# Binder design log: minibinder against a DUF1203 domain-containing protein

Target, a bacterial DUF1203 domain-containing protein: MITITPVRPDFLAKARQAGLDDQNQPVEHLIAEGGEPCRDTLRRAQPGEKLILGSYCPFSRPGPYKEYGPIFIQAEPADTPPDLTRLPTRASTGPAYLSHMFVLRAYRENETIATAGLVSTDNAQAVLEQFFTDPEVHFVLARFAAYGCYALRLDREITGK

Starting minibinder, the first parent: PKEYIAKVLPQLPPKVRKVLEHILEVNPALEEEIPEDFTVEEAELVYEVFKEENPGDYRRLFE

The predicted pose of the binder on its target:
Amino acid sequence: MITITPVRPDFLAKARQAGLDDQNQPVEHLIAEGGEPCRDTLRRAQPGEKLILGSYCPFSRPGPYKEYGPIFIQAEPADTPPDLTRLPTRASTGPAYLSHMFVLRAYRENETIATAGLVSTDNAQAVLEQFFTDPEVHFVLARFAAYGCYALRLDREITGK
Amino acid sequence: PKEYIAKVLPQLPPKVRKVLEHILEVNPALEEEIPEDFTVEEAELVYEVFKEENPGDYRRLFE
Repeated sequence: MITITPVRPDFLAKARQAGLDDQNQPVEHLIAEGGEPCRDTLRRAQPGEKLILGSYCPFSRPGPYKEYGPIFIQAEPADTPPDLTRLPTRASTGPAYLSHMFVLRAYRENETIATAGLVSTDNAQAVLEQFFTDPEVHFVLARFAAYGCYALRLDREITGK
Repeated sequence: PKEYIAKVLPQLPPKVRKVLEHILEVNPALEEEIPEDFTVEEAELVYEVFKEENPGDYRRLFE
């Protein structure tokens, strides 16, 4: 099984409490216009919601593929947690967090790129499972198709050692 | 652009082509992620997601 990680809890705490992002820069505070992808909830923001925009690094090691990129989160913890049981490709109203097409980028344990592909919401699960059949694939990042921003992280479920 | 992407571009409706060309300019990594069997239908889906995620940029692109 595959584990979904929205955003690191320590990023959320630092951004909300200290006002600093992963580059130790002041975060930006804004009022949602609507549709902003919030990485803590795996949902699109409604107009009027208070958001934080900050630089996030989904990598843990130095290396040539380490990167920082902008993410939105809710300024306050949401009442409803994200659904981590499936890819967020459906929503009850409006566009899903991951809609139409998006990118899956697979990484090795040393955080180099193993493979990648632009997927549809229809074939994403199958491609993701195909990627994890390769023992070199350690984790996968989902990224938004237009500008390539971080969407969520996918890890192979650990069933013990 | 890669040959299999270049084959799709002339087949696209003008707005879809303009958006896809813009995306490839500002996010060149996407070119490496597009599969060899990329279709007009898939390009239209990328266009739709761009409109949803970047409505302001969409409007500016067509002013």

Every structure, contact and change in binding described here was computed, not measured at the bench.

(1) The first candidate carries Glu52Asp, in helix 4 of the binder. In the parent, Glu52 hydrogen-bonds to target Ser99 and His100. Adding Glu52Asp to the binder should make binding no different, so the parent stays. Asp52 keeps only a marginal contact with His100. The acid is retained on a side chain one carbon shorter, which probably explains the reduced reach; why the lost hydrogen bonds cost so little is not clear from the contacts.

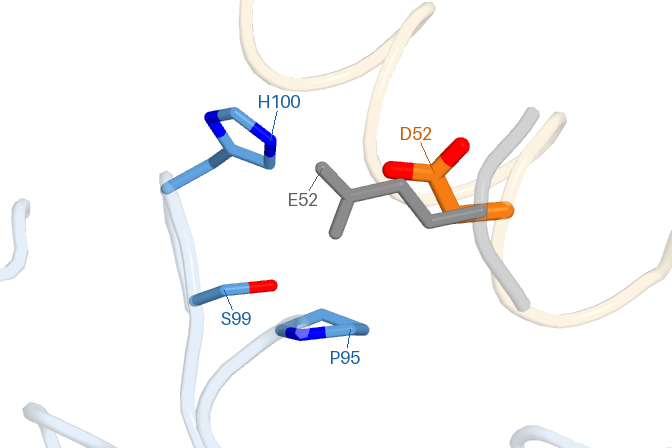
Close-up of Glu52Asp with target Pro95, Ser99 and His100; the old side chain is gray, the new one orange and the target's residues blue. Each close-up shows one of several predicted models, with close polar atoms joined by dashes; the description keeps to bonds found in a majority of the models.

(2) This candidate carries Ile23Arg, in helix 2. The parent's Ile23 rests against target Ala146, a small nonpolar contact. Introduced into the parent, Ile23Arg is predicted to produce a large loss in binding to the target, and the parent is kept. The model finds no reliable placement for the variant, so no new contacts can be read. A likely reason is that a long, charged side chain replaces a greasy one facing an alanine.

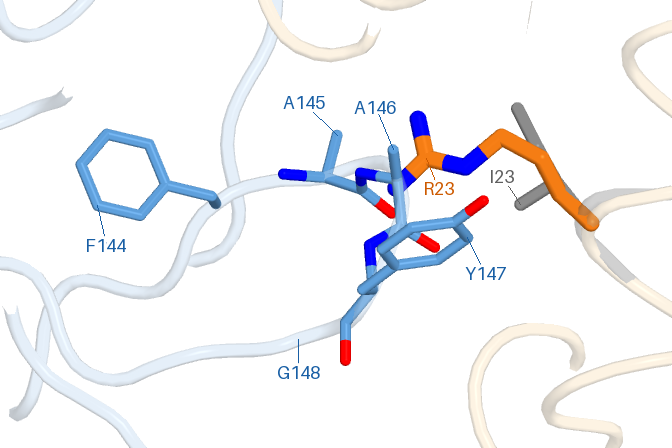
Close-up of Ile23Arg, laid onto the earlier design's pose, with target Phe144, Ala145, Ala146, Tyr147 and Gly148.

(3) The mutation is Leu45Val, in helix 4. Leu45 sits against target His100 and Met101 in the parent. Predicted affinity annotation (Leu45Val): steep decline from the parent, which remains in place. The variant's binding position is too uncertain for Val45 to be assigned contacts. Valine is just as nonpolar but smaller, so the likely problem is lost bulk against these two residues.

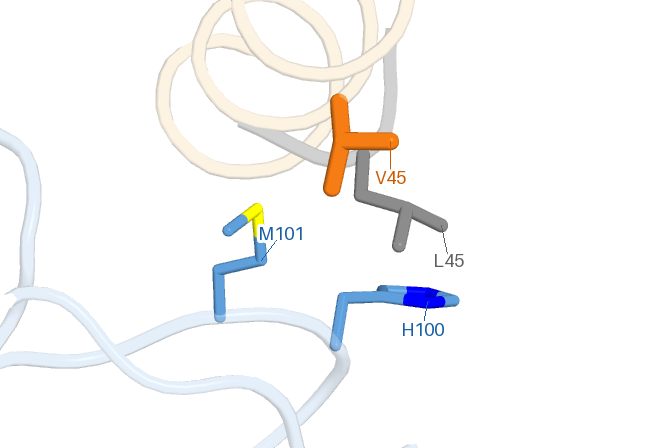
Close-up of Leu45Val with target His100 and Met101.

(4) Pro35Leu changes a loop residue that only grazes target Leu118 in the parent. Applied to this binder, Pro35Leu is predicted to be detrimental to binding the target, and the parent does not change. Leu35 makes only slight contact, now with target Ala116 and Gly117, while the binder's Glu33 loses its packing on Gly117. Proline is the more rigid residue, so the swap may loosen the loop next to Glu33.

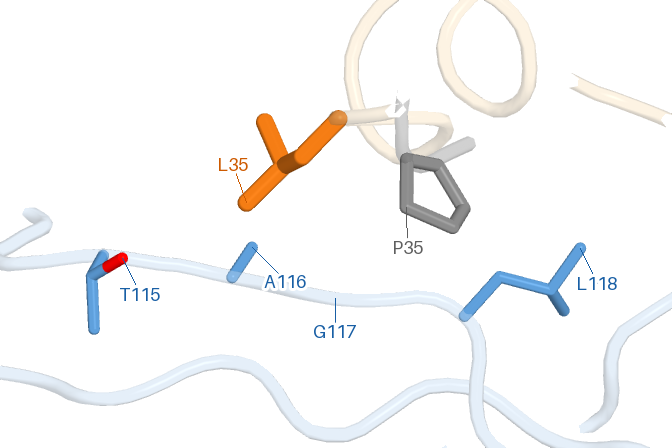
Close-up of Pro35Leu with target Thr115, Ala116, Gly117 and Leu118.

(5) This candidate combines Val40Pro + Glu52Asp, both in helix 4. Val40 has no steady contact with the target; Glu52 hydrogen-bonds to target Ser99 and His100. Adding the pair to the binder should make binding weaker, and the parent is retained. Neither Pro40 nor Asp52 holds a steady target contact. Since Glu52Asp alone is predicted to be neutral, suspicion falls on Val40Pro: proline fits poorly within a helix, and may disturb the one that carries much of the interface.

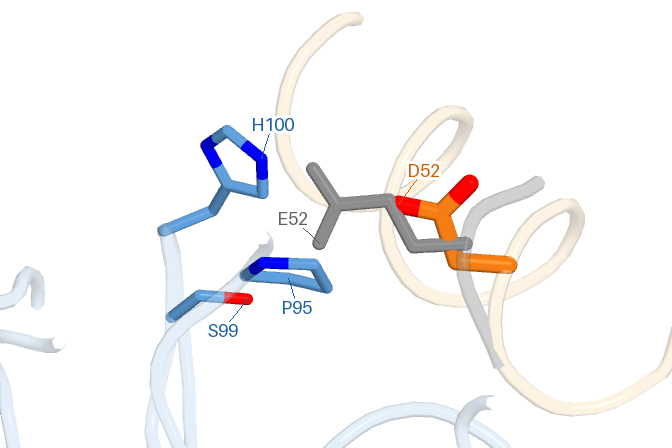
Close-up of Glu52Asp, from the paired candidate, with target Pro95, Ser99 and His100.

(6) The mutation is Asn27His, in the loop after helix 2. The parent's Asn27 uses its side chain to hydrogen-bond to the backbone of target Ala146, and also lies against Tyr147. Introduced into the parent, Asn27His is predicted to produce a large loss in binding to the target; the parent carries on. His27 has no dependable position in the model. Histidine can also form hydrogen bonds, but its ring is bulkier than asparagine's amide and may not fit the same space.

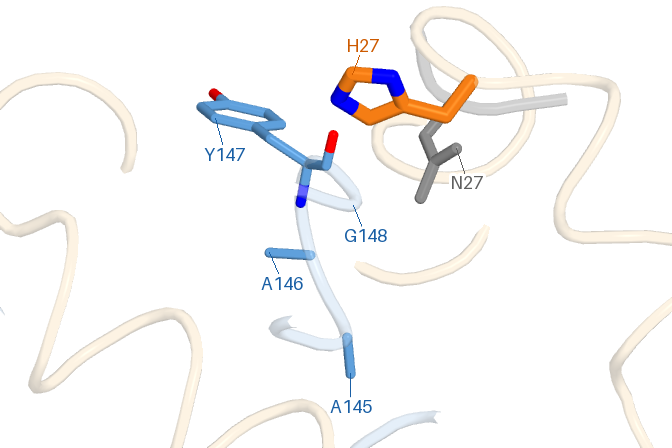
Close-up of Asn27His, laid onto the earlier design's pose, with target Ala145, Ala146, Tyr147 and Gly148.

(7) Ile23His returns to the helix 2 position whose isoleucine rests on target Ala146. Predicted affinity annotation (Ile23His): steep decline from the parent, so the parent is unchanged. Once more the model does not settle on a way for the variant to bind. Histidine is smaller than the arginine tried here before but still polar, which suggests that the position needs a greasy side chain.

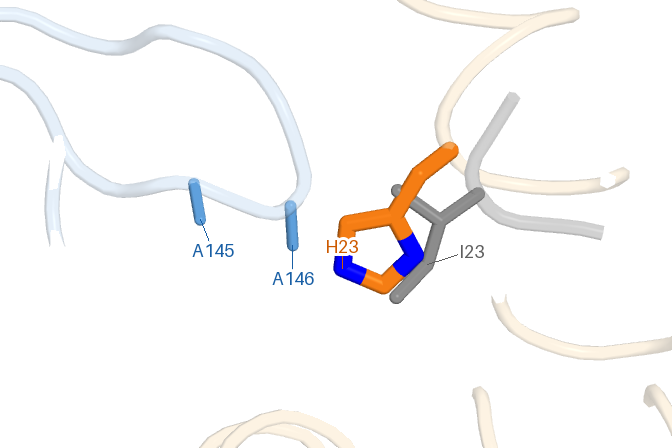
Close-up of Ile23His with target Ala145 and Ala146.

(8) Asn54Leu alters the loop after helix 4, where the parent's Asn54 lies against target Tyr147. Applied to this binder, Asn54Leu is predicted to be strongly detrimental to binding the target, and the parent holds. No trustworthy contacts can be given for Leu54. Leucine is similar in size but cannot hydrogen-bond, so the polar amide probably matters here, even though the parent shows only packing.

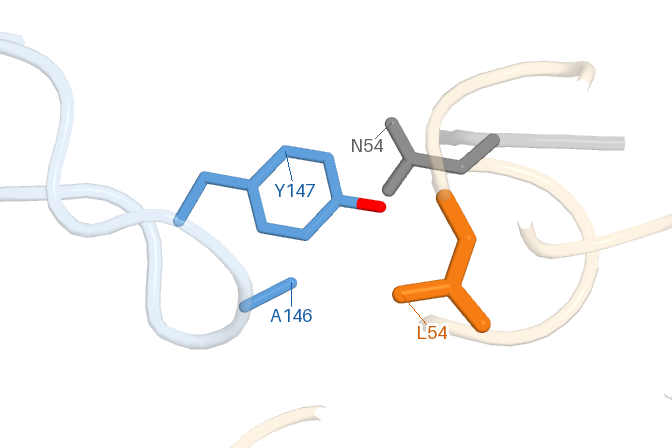
Close-up of Asn54Leu, laid onto the earlier design's pose, with target Ala146 and Tyr147.

(9) Glu52His revisits the helix 4 residue that hydrogen-bonds to target Ser99 and His100. Adding Glu52His to the binder should make binding much weaker, and the parent stays. The predicted complex is too unsure to show what His52 touches. Unlike aspartate, histidine gives up the negative charge, which may be what this position needs most.

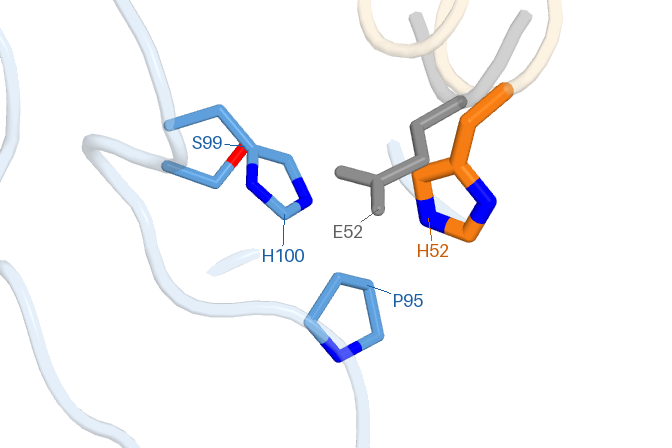
Close-up of Glu52His with target Pro95, Ser99 and His100.

(10) The mutation is Glu42Arg, in helix 4, where Glu42 lies along target Met101. Introduced into the parent, Glu42Arg is predicted to produce a loss in binding to the target, and the parent is not replaced. Arg42 has only a loose contact with Met101, and the binder's Phe38 no longer packs on target Leu118. Arginine is longer and reverses the charge; either change could upset this contact.

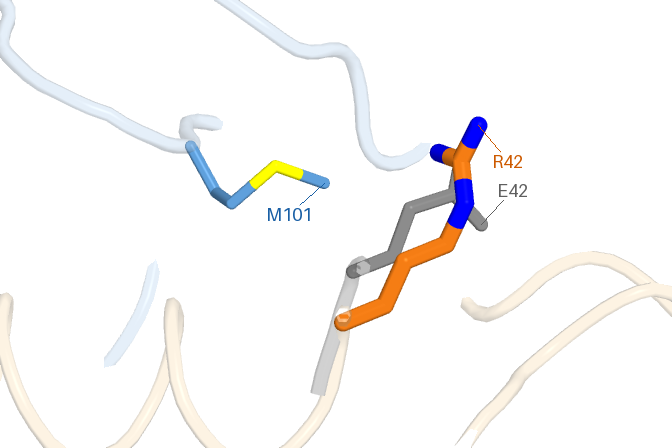
Close-up of Glu42Arg with target Met101.

(11) Leu61Tyr is in helix 5, near the end of the binder, where Leu61 has no steady contact with the target. Predicted affinity annotation (Leu61Tyr): improvement over the parent, and this candidate becomes the new parent. Tyr61 does not reach the target either, and two contacts elsewhere disappear: Phe38 on Leu118 and Glu48 on His100. The contacts do not explain the gain; an effect within the binder itself is possible.

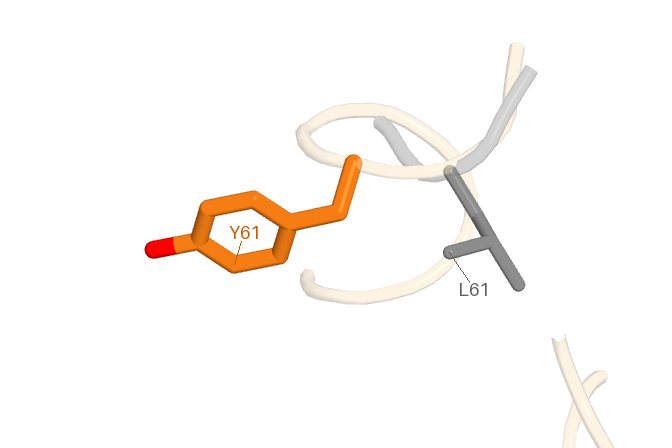
Close-up of Leu61Tyr, with no target residue close enough to be drawn.

(12) Leu30Met is in helix 3. Leu30 lightly brushes target Val103, Leu118 and Ala145. Applied to this binder, Leu30Met is predicted to be detrimental to binding the target, so the Tyr61 parent is kept. Met30 actually packs more firmly, on Leu118 and Ala145. The contacts therefore do not account for the loss, though methionine's greater flexibility may carry a cost.

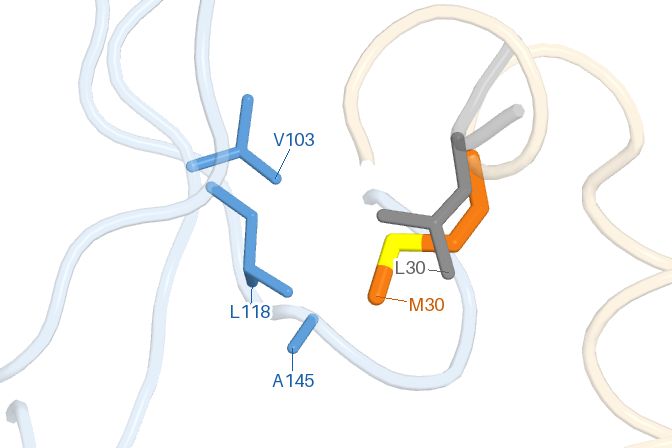
Close-up of Leu30Met with target Val103, Leu118 and Ala145.

(13) Glu53Asp is in helix 4. In the current parent, Glu53 packs on target Phe144. Adding Glu53Asp to the binder should make binding tighter, and the candidate becomes the parent. Asp53 forms a salt bridge with target Arg44. The shorter acid probably places its charge better for that arginine.

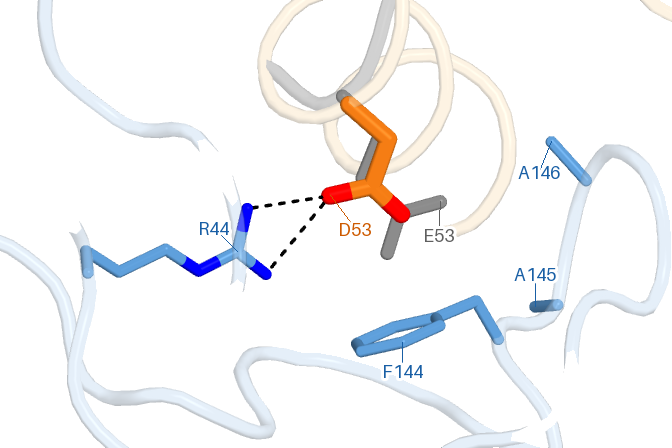
Close-up of Glu53Asp with target Arg44, Phe144, Ala145 and Ala146.

(14) This candidate pairs Asp53Ser + Asn54Met at the end of helix 4 and in the loop that follows. Asp53 holds the salt bridge with target Arg44, and Asn54 lies against Tyr147. Introduced into the parent, the pair is predicted to produce a large loss in binding to the target, and the parent stands. Neither new side chain can be placed with any certainty. Serine has no charge to offer Arg44 and methionine lacks the amide, but the two effects cannot be separated.

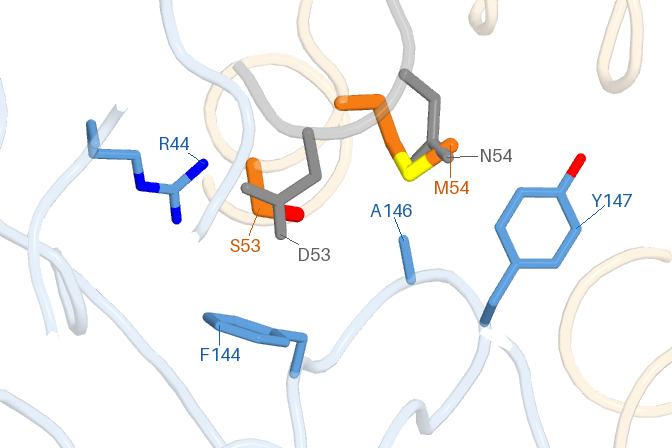
Close-up of Asp53Ser and Asn54Met with target Arg44, Phe144, Ala146 and Tyr147.

(15) His22Phe + Val49Ser changes helix 2 and helix 4 together. His22 hydrogen-bonds to target Tyr147, while Val49 packs on His100 and Met101. Predicted affinity annotation (His22Phe + Val49Ser): improvement over the parent, and the pair is carried forward. Phe22 now packs on Tyr147, and the side chain of Ser49 hydrogen-bonds to the backbone of Ser99 and Met101. Nearby, Asn27 trades its packing on Tyr147 for packing on Ala146 and a side-chain hydrogen bond to the backbone of Ala145, while the backbone of Glu52 hydrogen-bonds to Arg44. An aromatic ring against tyrosine and a small hydroxyl near exposed backbone both make sense, but the gain belongs to the pair.

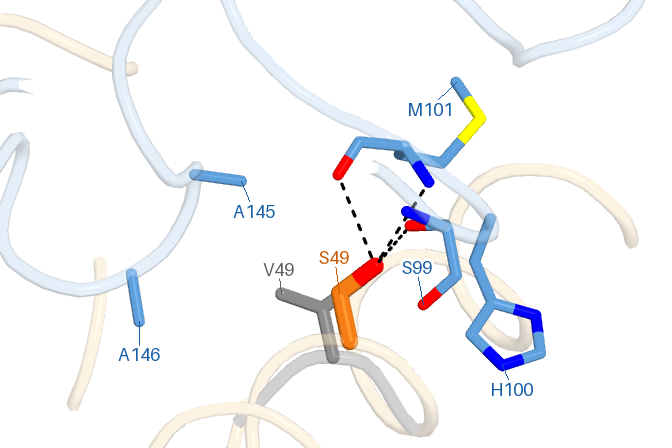
Close-up of Val49Ser with target Ser99, His100, Met101, Ala145 and Ala146.

(16) Leu30Lys returns to helix 3, where Leu30 lightly touches target Val103, Leu118 and Ala145. Applied to this binder, Leu30Lys is predicted to be strongly detrimental to binding the target, and the parent remains. The side chain of Lys30 hydrogen-bonds to the backbone of Ala145, but Asn27 loses its own bond there and its packing on Ala146, and Glu33 leaves Ala116. A charged side chain probably sits badly in these largely nonpolar surroundings.

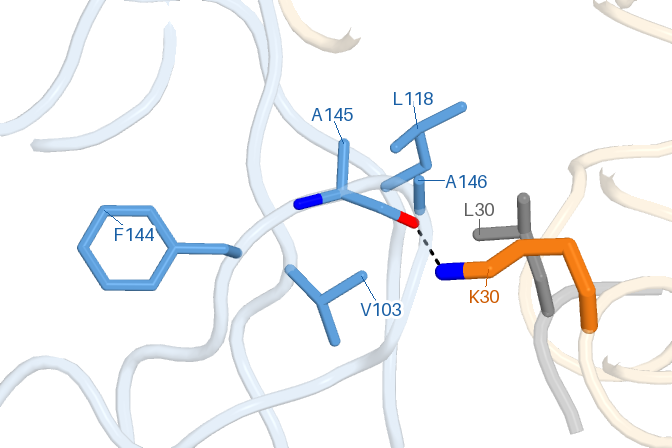
Close-up of Leu30Lys with target Val103, Leu118, Phe144, Ala145 and Ala146.

(17) Ser49Trp + Phe50Thr alters two neighbours in helix 4. Ser49 hydrogen-bonds through its side chain to the backbone of target Ser99 and Met101; Phe50 packs on Ala146 and Tyr147. Adding both to the binder should make binding much weaker, and the parent is kept. The model gives no firm position for either residue. Tryptophan is far larger than serine and threonine lacks the aromatic ring, so either could be at fault.

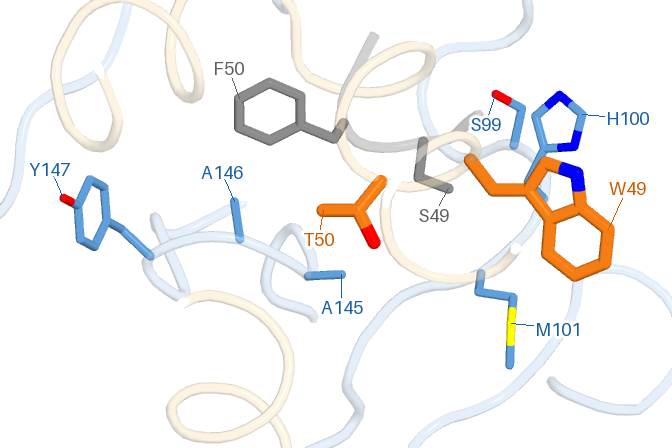
Close-up of Ser49Trp and Phe50Thr with target Ser99, His100, Met101, Ala145, Ala146 and Tyr147.

(18) Ser49Thr tests a closer relative of serine at the same helix 4 position, where Ser49 hydrogen-bonds to the backbone of target Ser99 and Met101. Introduced into the parent, Ser49Thr is predicted to produce a loss in binding to the target, and the parent persists. Thr49 keeps the bond to Met101 but not the one to Ser99. Packing also goes elsewhere: Asn27 on Ala146, Val46 on Leu118 and Glu48 on His100. The hydroxyl is still present, so the extra methyl group is probably what crowds the contact.

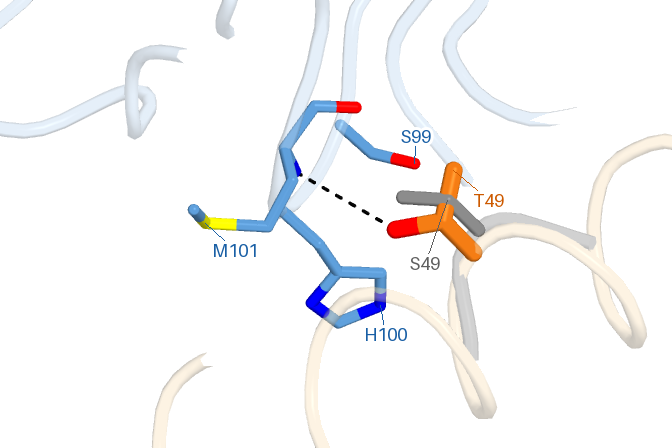
Close-up of Ser49Thr with target Ser99, His100 and Met101.

(19) Pro35Ile + Leu45Tyr joins a loop change to one in helix 4. Pro35 only skims target Leu118, while Leu45 packs on His100 and Met101. Predicted affinity annotation (Pro35Ile + Leu45Tyr): steep decline from the parent, which is left as it was. Ile35 just touches Ala116, and Tyr45 keeps Met101 but loses His100. Leu30 and Ile34 gain packing on Leu118, while Glu33 loses Ala116 and Val46 loses Leu118. Tyrosine's larger, more polar side chain may suit the leucine's place poorly, but the share of each mutation is unknown.

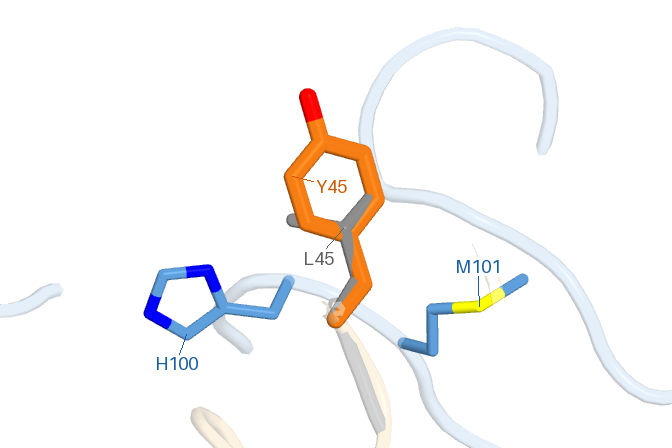
Close-up of Leu45Tyr with target His100 and Met101.

The best design overall is the parent from candidate 15, carrying His22Phe, Val49Ser, Glu53Asp and Leu61Tyr. It is predicted to bind far better than the starting design.

Final design: PKEYIAKVLPQLPPKVRKVLEFILEVNPALEEEIPEDFTVEEAELVYESFKEDNPGDYRRYFE

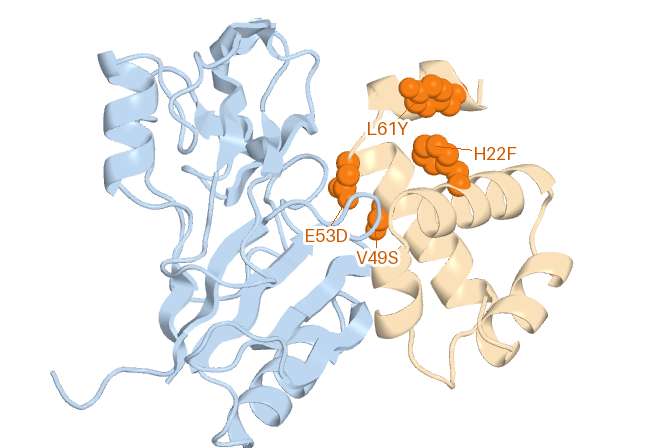
The whole final complex, with the target pale blue, the binder pale orange and the side chains that differ from the start shown as orange spheres.

What this target wants from a binder, as far as the predictions go, is a mostly nonpolar surface with a few well-placed polar groups. Near target Ala146 and Tyr147, they favor isoleucine at 23 over arginine or histidine, and asparagine at 27 and 54. Phenylalanine at 22 looks promising, but was tested only alongside Ser49. Phe50 packs here too, though its replacement was never tried alone.

Along target Ser99, His100 and Met101, leucine at 45 is favored over the smaller valine, and tyrosine also fares badly in a pair. Serine at 49 is preferred to threonine, which argues for a small hydroxyl side chain. An acid suits position 52: aspartate is tolerated, histidine is not. At 53, aspartate is favored for its pairing with Arg44. Position 42 prefers glutamate to arginine.

Binder Glu33, which forms a salt bridge with target Arg105, was never mutated and is best left alone. Leucine at 30 and proline at 35 are also worth keeping, despite their slight contacts. Tyrosine at 61 is favored for reasons the interface does not reveal. The changes to avoid are charge in the greasy patches, extra bulk at 49 and, more tentatively, proline within helix 4.